# Redesigning a nanobody against a PemK/MazF family toxin

Our target is a type II toxin-antitoxin system PemK/MazF family toxin from Clostridium perfringens.

Target sequence: MARKIDTRFKRGDVLLIDLGQEVKGSEQKGKRPCVVISNNRGNGFSPVLTVLSITSQQKAAIPTHVEIEKSLENGLTYDKSLVLAEQVRTISKERVIRKFGTLSEDDMQKVDKAIMKSLFN

Starting nanobody, numbered sequentially along the chain: QVQLVESGGGLVQAGGTLKLSCAASGSTSSIQFMAWYRQAPGKQRELVASISSAGYTLYADSVKGRFTISKDNAENTLYLRMNSLKPEDTAVYYCKAFLFAGSVLDSYWGQGTQVTVSS

Computed backbone of the complex, before any changes:
């Protein structure tokens, strides 16, 4: 039997993810918004997603932090949020609670640039 | 698994133009980023240019305005067009592909292609 492709998640999707209560060391806990950066072939066939954390906290203006504004399309609730391109995480799809929306193409362009700066300096 | 094969290097006079190609094969749909690096004799390998799967590019300052990175998604081929070449561009040029496997960044190198720029 052919495996079914999973169409729930695409690159750019903003998801609420449960990181859990028990972690090792100083890892983040609890439920946090994240944006999917894994490619759509992997998103269709892998049990995991690669994501970046999103925060409403103010942080230093550095090239790996991308400011985004809330919109109906992305589903974020705070006026301004930061995508943290240096905080790459892999999570099981079972940890996804719900989808808030999807980042605009313009915001994903900024995210891609920030990821490349994180990888290449 | 991804395999990368570079081509297009050679000998060129200063001021000249070359176009490098990097053919990718294998599990190419998993590639998130690709890049060109170069290594001159006696020097460390350095980033020249990189491109995301969505087409966003980043260049080393020493090549901005002279080099253009691009990608043909249908052919799974990465390019580097090098204009206004200088003797200091002489190096072995390497193609590199990046993918995330879980939380680990995996990468694959090509074997390299020699570019020699004579004065």
């Amino acid at each position: 039997m052919a495996r079914k492709i999973d169409t729930r998640f695409k690159r750019g999707d903003v998801l609420l993810i449960d990181l859990g209560q028990e972690v090792k060391g100083s890892e983040q806990k609890g439920k946090r918004p994240c944006v999917v950066i894994s490619n759509n072939r992997g998103n269709g066939f892998s049990p995991v997603l690669t994501v970046l954390s999103i925060t409403s906290q103010q942080k230093a203006a550095i090239p790996t932090h991308v400011e985004i504004e809330k919109s109906l399309e992305n589903g974020l609730t705070y006026d301004k949020s930061l995508v943290l391109a240096e905080q790459v995480r892999t999570i099981s799809k079972e940890r996804v609670i719900r989808k808030f929306g999807t980042l605009s193409e313009d915001d994903m362009q900024k995210v891609d640039k920030a990821i490349m700066k994180s990888l290449f300096n | 698994q991804v395999q990368l094969v570079e081509s297009g290097g050679g000998l060129v006079q200063a001021g000249g133009t070359l176009k490098l190609s990097c053919a990718a094969s294998g599990s190419t749909s998993s590639i998130q980023f690709m890049a060109w690096y170069r290594q001159a004799p006696g020097k460390q390998r350095e980033l020249v240019a990189s491109i995301s799967s969505a087409g966003y590019t980043l260049y080393a300052d020493s090549v901005k305005g002279r080099f253009t990175i691009s990608k043909d998604n249908a052919e799974n081929t990465l390019y580097l067009r090098m204009n206004s070449l200088k003797p200091e561009d002489t190096a072995v040029y390497y193609c590199k592909a990046f993918l995330f496997a879980g939380s680990v960044l995996d990468s694959y190198w090509g074997q390299g292609t020699q570019v020699t720029v004579s004065s």

Every structure and outcome I describe is a prediction from a structural model, plausible but unverified by measurement.

## 1. F100L and L105S

We begin in the binder's CDR3 with two replacements, F100L and L105S. F100 rests against the target's T50 and V88, while L105 just grazes the target's L119.

If this pair is tested, it should come out behind the starting nanobody, which remains our reference, the best design so far. The model cannot place the variant reliably. Both replacements remove hydrophobic bulk, which may matter, but I can't separate their effects.

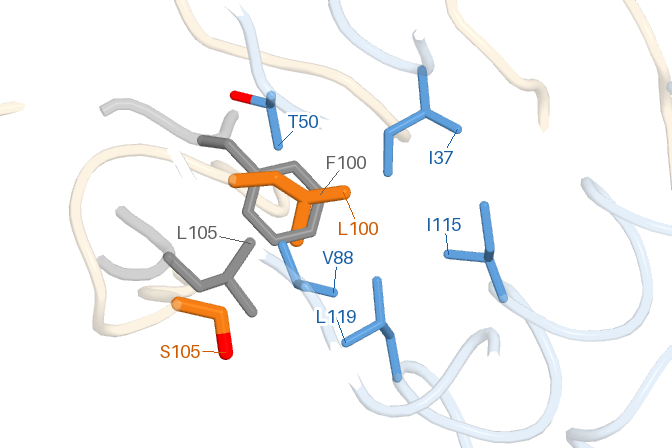
F100L and L105S near the target's T50, V88 and L119, with old side chains in gray, new ones in orange and target residues in blue. These views use one predicted model apiece and draw its polar contacts as dashes; the text goes by what most predictions agree on, which may be fewer bonds.

## 2. S53T

Now to CDR2, where S53T adds a methyl group to a serine that only brushes the target's R11.

Introducing S53T keeps predicted affinity about where it was, so we stay with the reference. Threonine preserves the hydroxyl, which might explain the tie, but the pose is too uncertain to show its contacts.

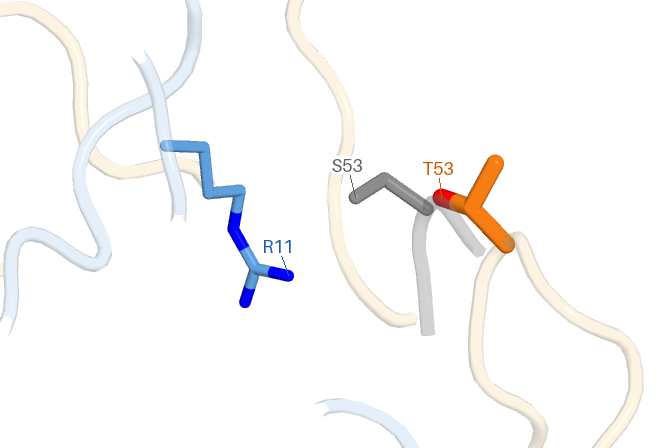
S53T beside the target's R11.

## 3. F33M and Y56R

This design replaces two aromatics, through F33M in CDR1 and Y56R in CDR2. F33 lies against the target's I115, M116 and L119, and Y56 against D112 and M116, all on one helix.

If I had to sum up the prediction in a word, it'd be worse, and we keep neither. No dependable pose emerges. Perhaps flexible chains cover this helix less well than flat rings, though either replacement could be responsible.

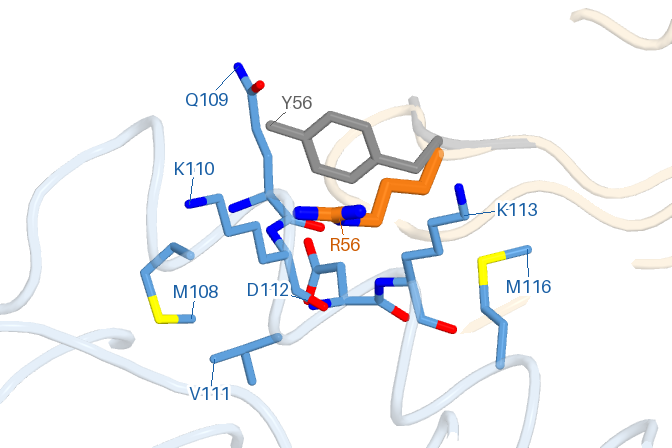
Y56R near the target's Q109, D112 and M116, with the variant laid onto the earlier design's pose.

## 4. S50G

S50G removes the side chain of a CDR2 serine that sits against the target's F120.

When placed in the reference, S50G favorably shifts predicted binding, and we carry it forward. The glycine makes only faint contact with the target's M116 and F120, while the binder's Q32 gains a hydrogen bond to the backbone of target N39. I suspect that clearing a hydroxyl away from this hydrophobic patch lets the surfaces settle together.

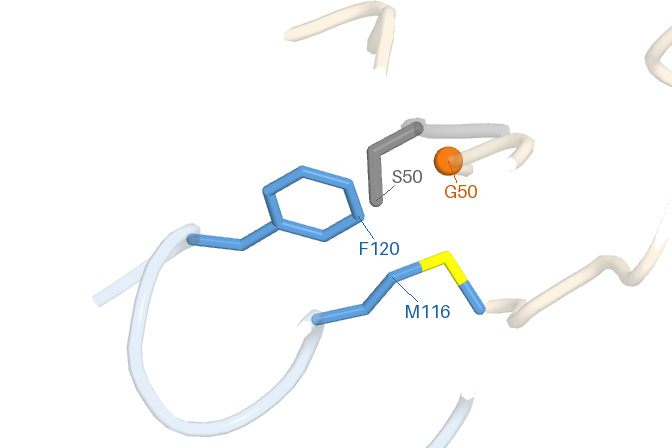
S50G next to the target's M116 and F120.

## 5. S29F and F100N

Here we combine S29F in CDR1 with F100N in CDR3. S29 hydrogen bonds to the target's N39 through its backbone, and both touches and hydrogen bonds to the target's R41. In the current reference, F100 contacts the target's I37, T50, V88 and L119.

Introduce the pair and what you get is a predicted improvement in binding, so both join the reference. F29 keeps the backbone bond and lies against R41, without the hydrogen bond to it. N100 trades hydrophobic contact for a hydrogen bond to T50. The binder's Q32 also gains contact with target S38 and a further bond to N39.

An aromatic ring can sit well against arginine, and an amide suits a threonine hydroxyl. Either might account for the gain.

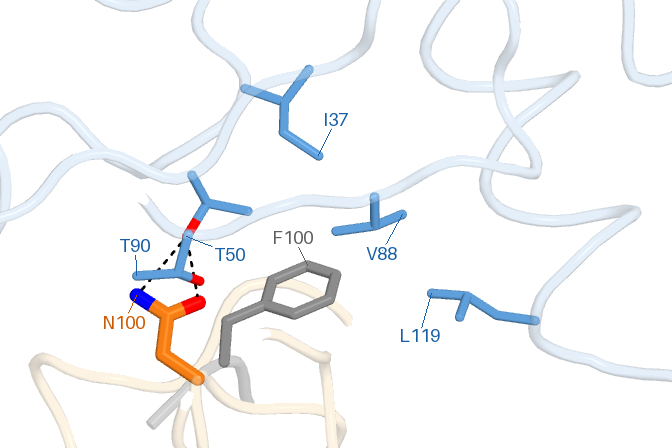
F100N among the target's I37, T50, V88 and L119.

## 6. V104T

V104T swaps a methyl for a hydroxyl in CDR3, where the valine has only glancing contact with the target's T90.

The way I see it, V104T is a predicted gain for binding, and we keep it. T104 forms a backbone hydrogen bond with T90. Since the shape hardly changes, the added polarity may help the loop settle beside this target strand.

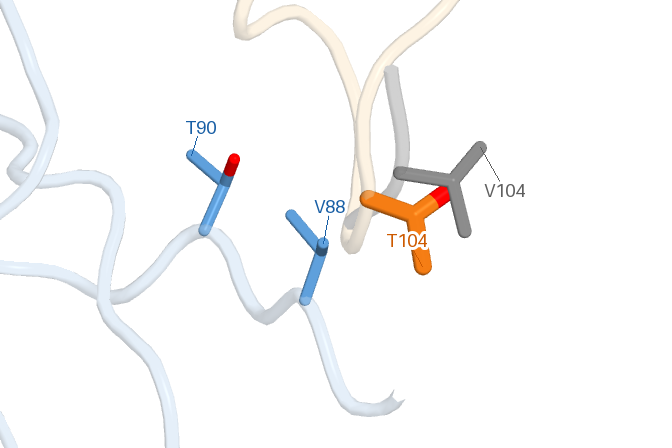
V104T near the target's V88 and T90.

## 7. S53F and F98R

Next come S53F in CDR2 and F98R in CDR3. By now S53 hydrogen bonds to the target's R11, and F98 nestles against the target's L119 and F120.

If this design is tested, it should come out far behind the reference, so we drop it. The model finds no convincing pose. One replacement removes a hydrogen-bonding hydroxyl and the other brings a charge to a hydrophobic patch, and either could be costly.

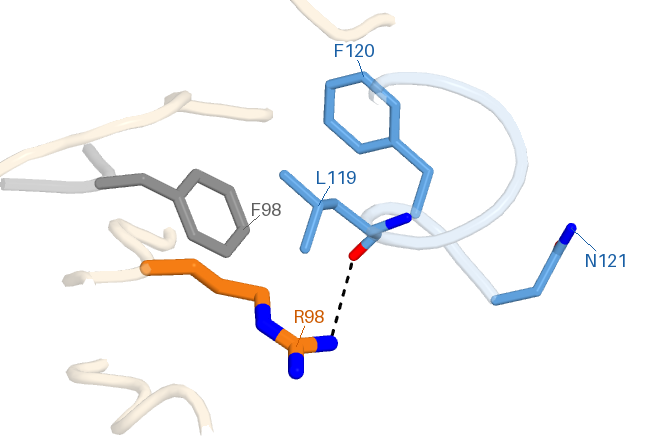
F98R near the target's L119, F120 and N121.

## 8. A54G

A54G takes the methyl off a CDR2 alanine that skims the target's R11 and D112.

Introducing A54G leaves computed affinity essentially unchanged, and the reference stands. Glycine skims the same residues. Elsewhere, the binder's S53 gains contact with target N39, and its T104 loses the backbone bond to target T90. The methyl seems to contribute little.

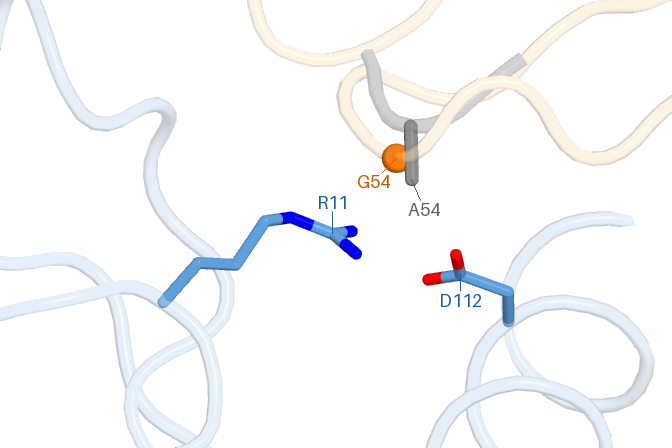
A54G beside the target's R11 and D112.

## 9. F98W

F98W enlarges the CDR3 ring that meets the target's L119 and F120.

In a word, the prediction is worse, so phenylalanine stays. Tryptophan reaches the same target residues, but the binder's F33 loses its contact with F120. The larger ring may be getting in its neighbor's way, at least in this reference.

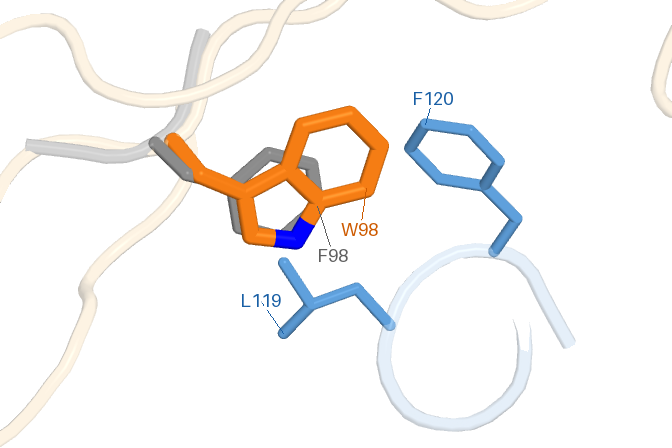
F98W against the target's L119 and F120.

## 10. Q32M

Q32M exchanges an amide for a thioether in CDR1. Q32 touches the target's S38 and hydrogen bonds to both the backbone and side chain of the target's N39.

Placed in the reference, Q32M shifts predicted binding sharply for the worse, and we discard it. Methionine finds no lasting contact, and the binder moves. Its F29 and I31 lose their backbone bonds to target N39, although I31 now rests against that residue, and its S53 lets go of target R11. I infer that the glutamine amide, which can both donate and accept hydrogen bonds, anchors this whole region.

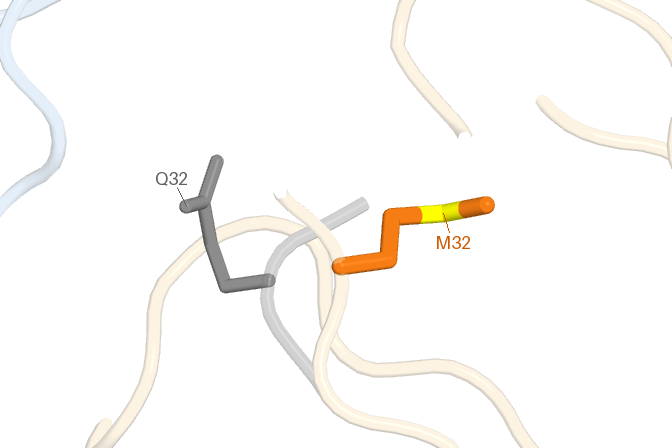
Q32M with the old binder laid onto the new pose, where no target residue is close enough to be drawn.

## 11. S103P

Back in CDR3, we try S103P. The serine is joined to the target's T90 by a backbone-to-backbone hydrogen bond.

Introduce S103P and you get an improvement in predicted binding, making this our new reference. Proline keeps that bond, although the binder's T104 loses its own to T90. The contacts alone don't explain the gain. Proline restricts backbone motion, so it may hold the loop in a shape that suits the target strand.

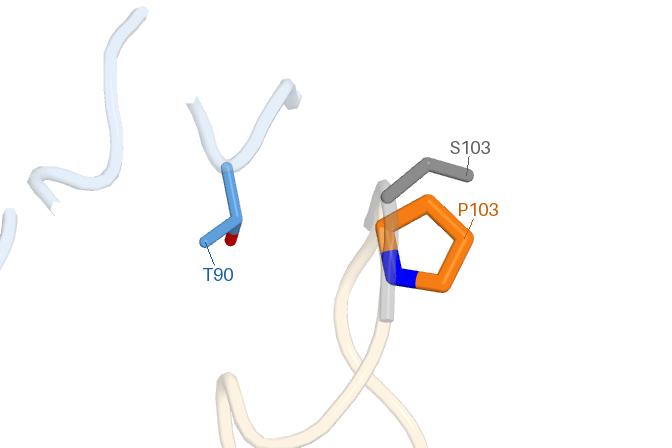
S103P beside the target's T90.

## 12. F98W with P103 in place

We return to F98W, now with proline at binder position 103. F98 still sits against the target's L119 and F120.

The way I see it, this time F98W is a non-event for predicted binding, and we don't adopt it. Tryptophan keeps those contacts. The binder's F33 again loses target F120, but now its L58 picks that residue up. That may offset the loss, so the cost of a larger ring appears to depend on context.

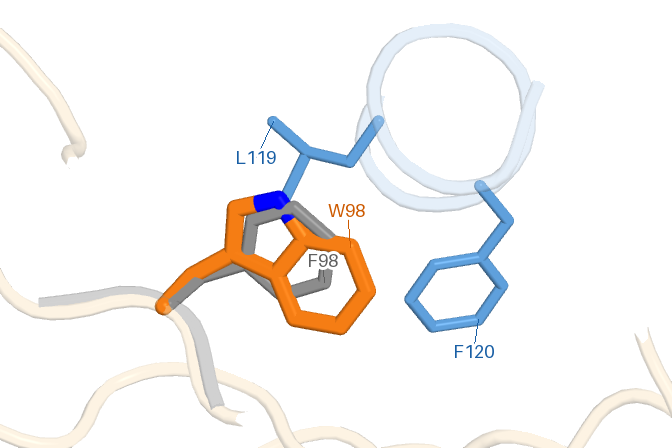
F98W next to the target's L119 and F120.

## 13. S53T and T104I

This design pairs S53T in CDR2 with T104I in CDR3. S53 hydrogen bonds to the target's R11, while T104 lightly touches the target's V88 and T90.

If tested, the pair should finish far behind the reference, which stays. T53 leans on target N39 in place of bonding to R11, and I104 makes no persistent contact. S53T was neutral earlier, but serine had not yet formed its R11 bond. Losing that bond could matter now, as could losing polarity at 104, and this design can't tell us which.

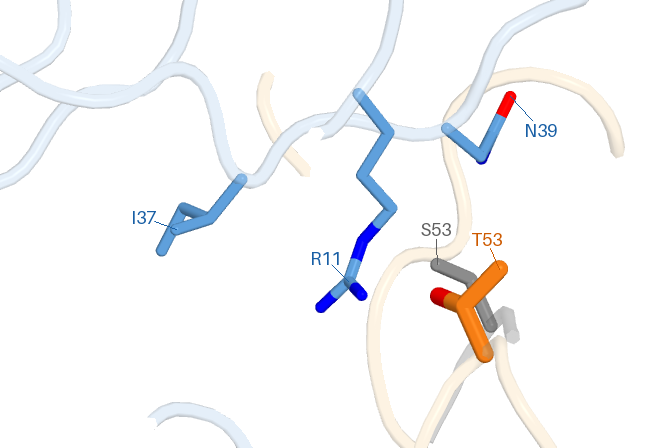
S53T among the target's R11, I37 and N39.

## 14. T28V

T28V replaces a hydroxyl with a methyl in CDR1. T28 hydrogen bonds through its backbone to the target's R41.

Introducing T28V keeps predicted affinity about the same, so we hold on to threonine. Valine has no stable contact with the target, while the binder's G102 gains a backbone bond to target T90. The bond at position 28 looks dispensable, or its loss is compensated.

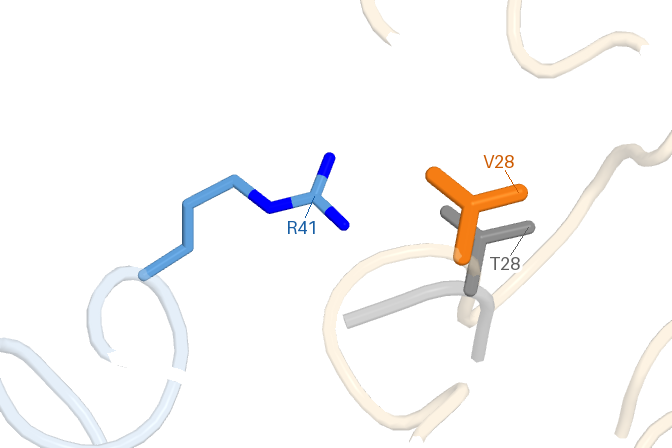
T28V near the target's R41.

## 15. T28P and F29I

Staying in CDR1, we combine T28P with F29I. T28 has its backbone bond to the target's R41, and F29 lies against R41 while its backbone bonds to the target's N39.

My one-word summary of this prediction is neutral, and the reference is unchanged. Proline makes no regular contact, but I29 keeps the N39 bond and touches the target's R41 and G42. So position 29 apparently doesn't need an aromatic ring, at least next to proline.

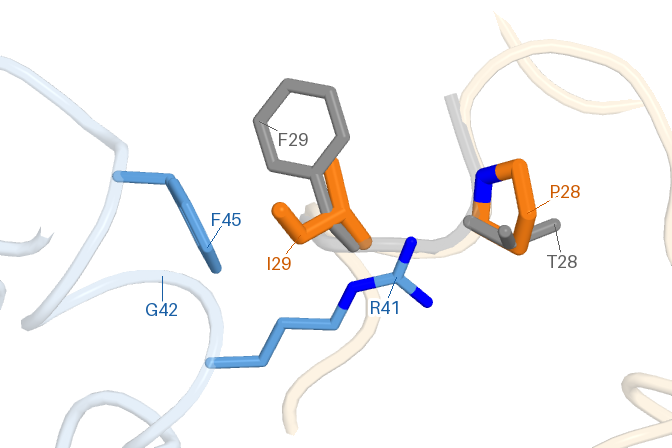
T28P and F29I near the target's R41, G42 and F45.

## 16. F33K

F33K puts lysine in CDR1, where the phenylalanine is surrounded by the target's I115, M116, L119 and F120.

When placed in the reference, F33K shifts predicted binding very unfavorably, and we leave it behind. There is no trustworthy pose to inspect. The likely reason is that we lose a broad hydrophobic ring and ask a charge to sit among nonpolar side chains.

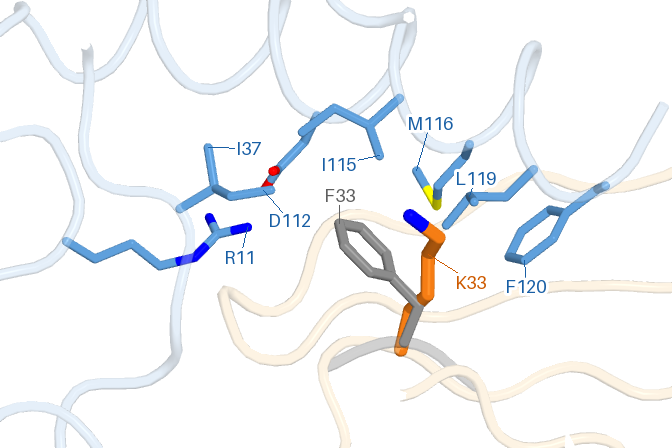
F33K near the target's I115, M116, L119 and F120, with the variant laid onto the earlier design's pose.

## 17. F98Y

F98Y adds a hydroxyl to the CDR3 ring that rests on the target's L119 and F120.

Introduce F98Y and you get no real shift in predicted binding, so F98 remains. Tyrosine preserves the contacts and adds a hydrogen bond to the backbone of L119. That bond may merely repay the cost of taking the hydroxyl out of water.

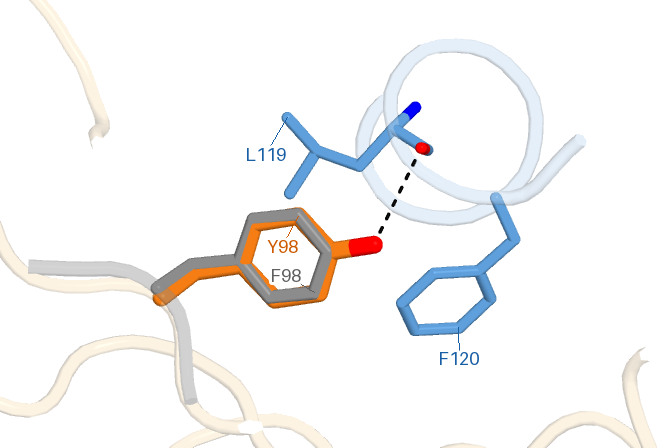
F98Y against the target's L119 and F120.

## 18. S53K

S53K puts a long, positive side chain in CDR2, in place of the serine bonded to the target's R11.

As I see it, S53K is a large predicted loss for binding, and serine stays. Lysine holds no consistent contact, and the pose changes. The binder's F29 and I31 lose their backbone bonds to target N39, and its Q32 comes away from target S38. Lysine may be too long for this spot, and R11 would probably repel it.

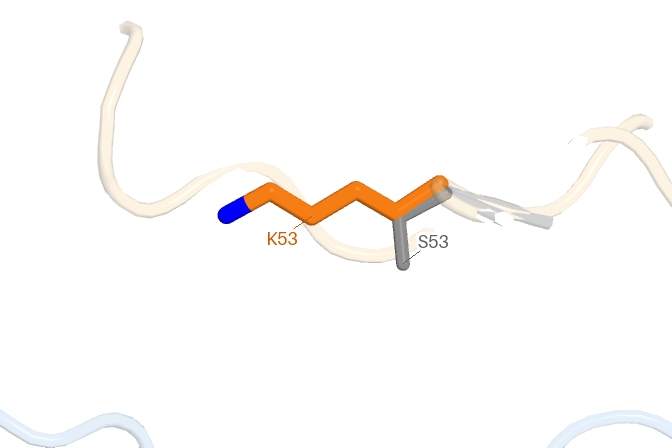
S53K with the old binder laid onto the new pose, where no target residue is near enough to be drawn.

## 19. Q32T and F33Y

Here we change CDR1 neighbors with Q32T and F33Y. Q32 contacts the target's S38 and hydrogen bonds to its N39, while F33 covers the target's I115, M116, L119 and F120.

If this design is tested, it should come out far behind the reference, so we take neither replacement. T32 only grazes the target's I37, S38 and N39. Y33 keeps the hydrophobic contacts and adds hydrogen bonds to target R11 and D112. The binder's S53 loses R11, and its P103 loses target T90, while its G102 gains a backbone bond there.

Given Q32M, I suspect the missing amide, but tyrosine may also compete with S53 for R11.

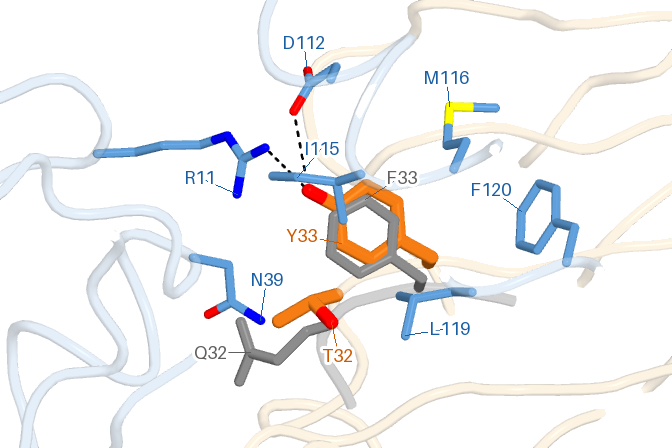
Q32T and F33Y near the target's R11, N39, D112 and F120.

## What this target wants from a binder

The best design overall is design 11, which carries S29F, S50G, F100N, S103P and V104T. It is predicted to bind far better than the starting nanobody, with a confidently modelled interface.

Final sequence: QVQLVESGGGLVQAGGTLKLSCAASGSTFSIQFMAWYRQAPGKQRELVAGISSAGYTLYADSVKGRFTISKDNAENTLYLRMNSLKPEDTAVYYCKAFLNAGPTLDSYWGQGTQVTVSS

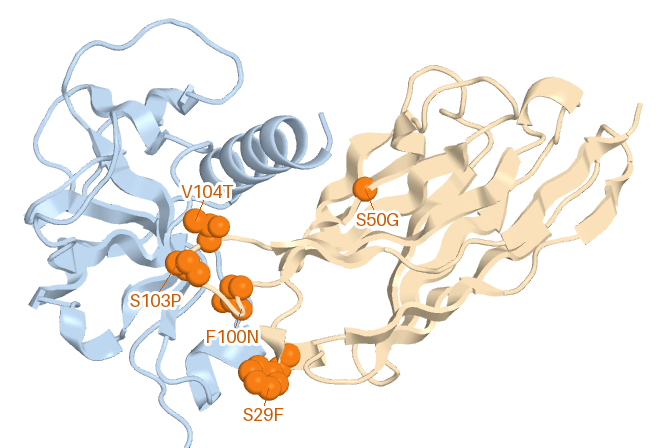
The whole final complex, with the target in pale blue, the binder in pale orange and side chains that differ from the start as orange spheres.

The predictions favor hydrophobic cover for the target's I115, M116, L119 and F120. The binder supplies it with phenylalanines at 33 and 98, supported by A35, L47, L58 and L105, and with glycine preferred to serine at 50. Tyrosine is tolerated at 98, while tryptophan is at best neutral.

Around the target's N39 and R11, they favor precise polar contacts: glutamine at binder position 32, a small serine at 53, and backbone bonds from 29 and 31. Phenylalanine or isoleucine at 29 can lie against target R41, and binder positions 28 and 54 look forgiving.

Along the target's T50 and T90, the favored CDR3 has proline at 103, threonine at 104 and asparagine at 100, though that asparagine's benefit is never separated from S29F.

The predictions argue against charge facing the hydrophobic helix, against long or bulky side chains at binder position 53, and against giving up the amide of the binder's Q32. An extra hydrogen bond does not by itself make a design better in this model.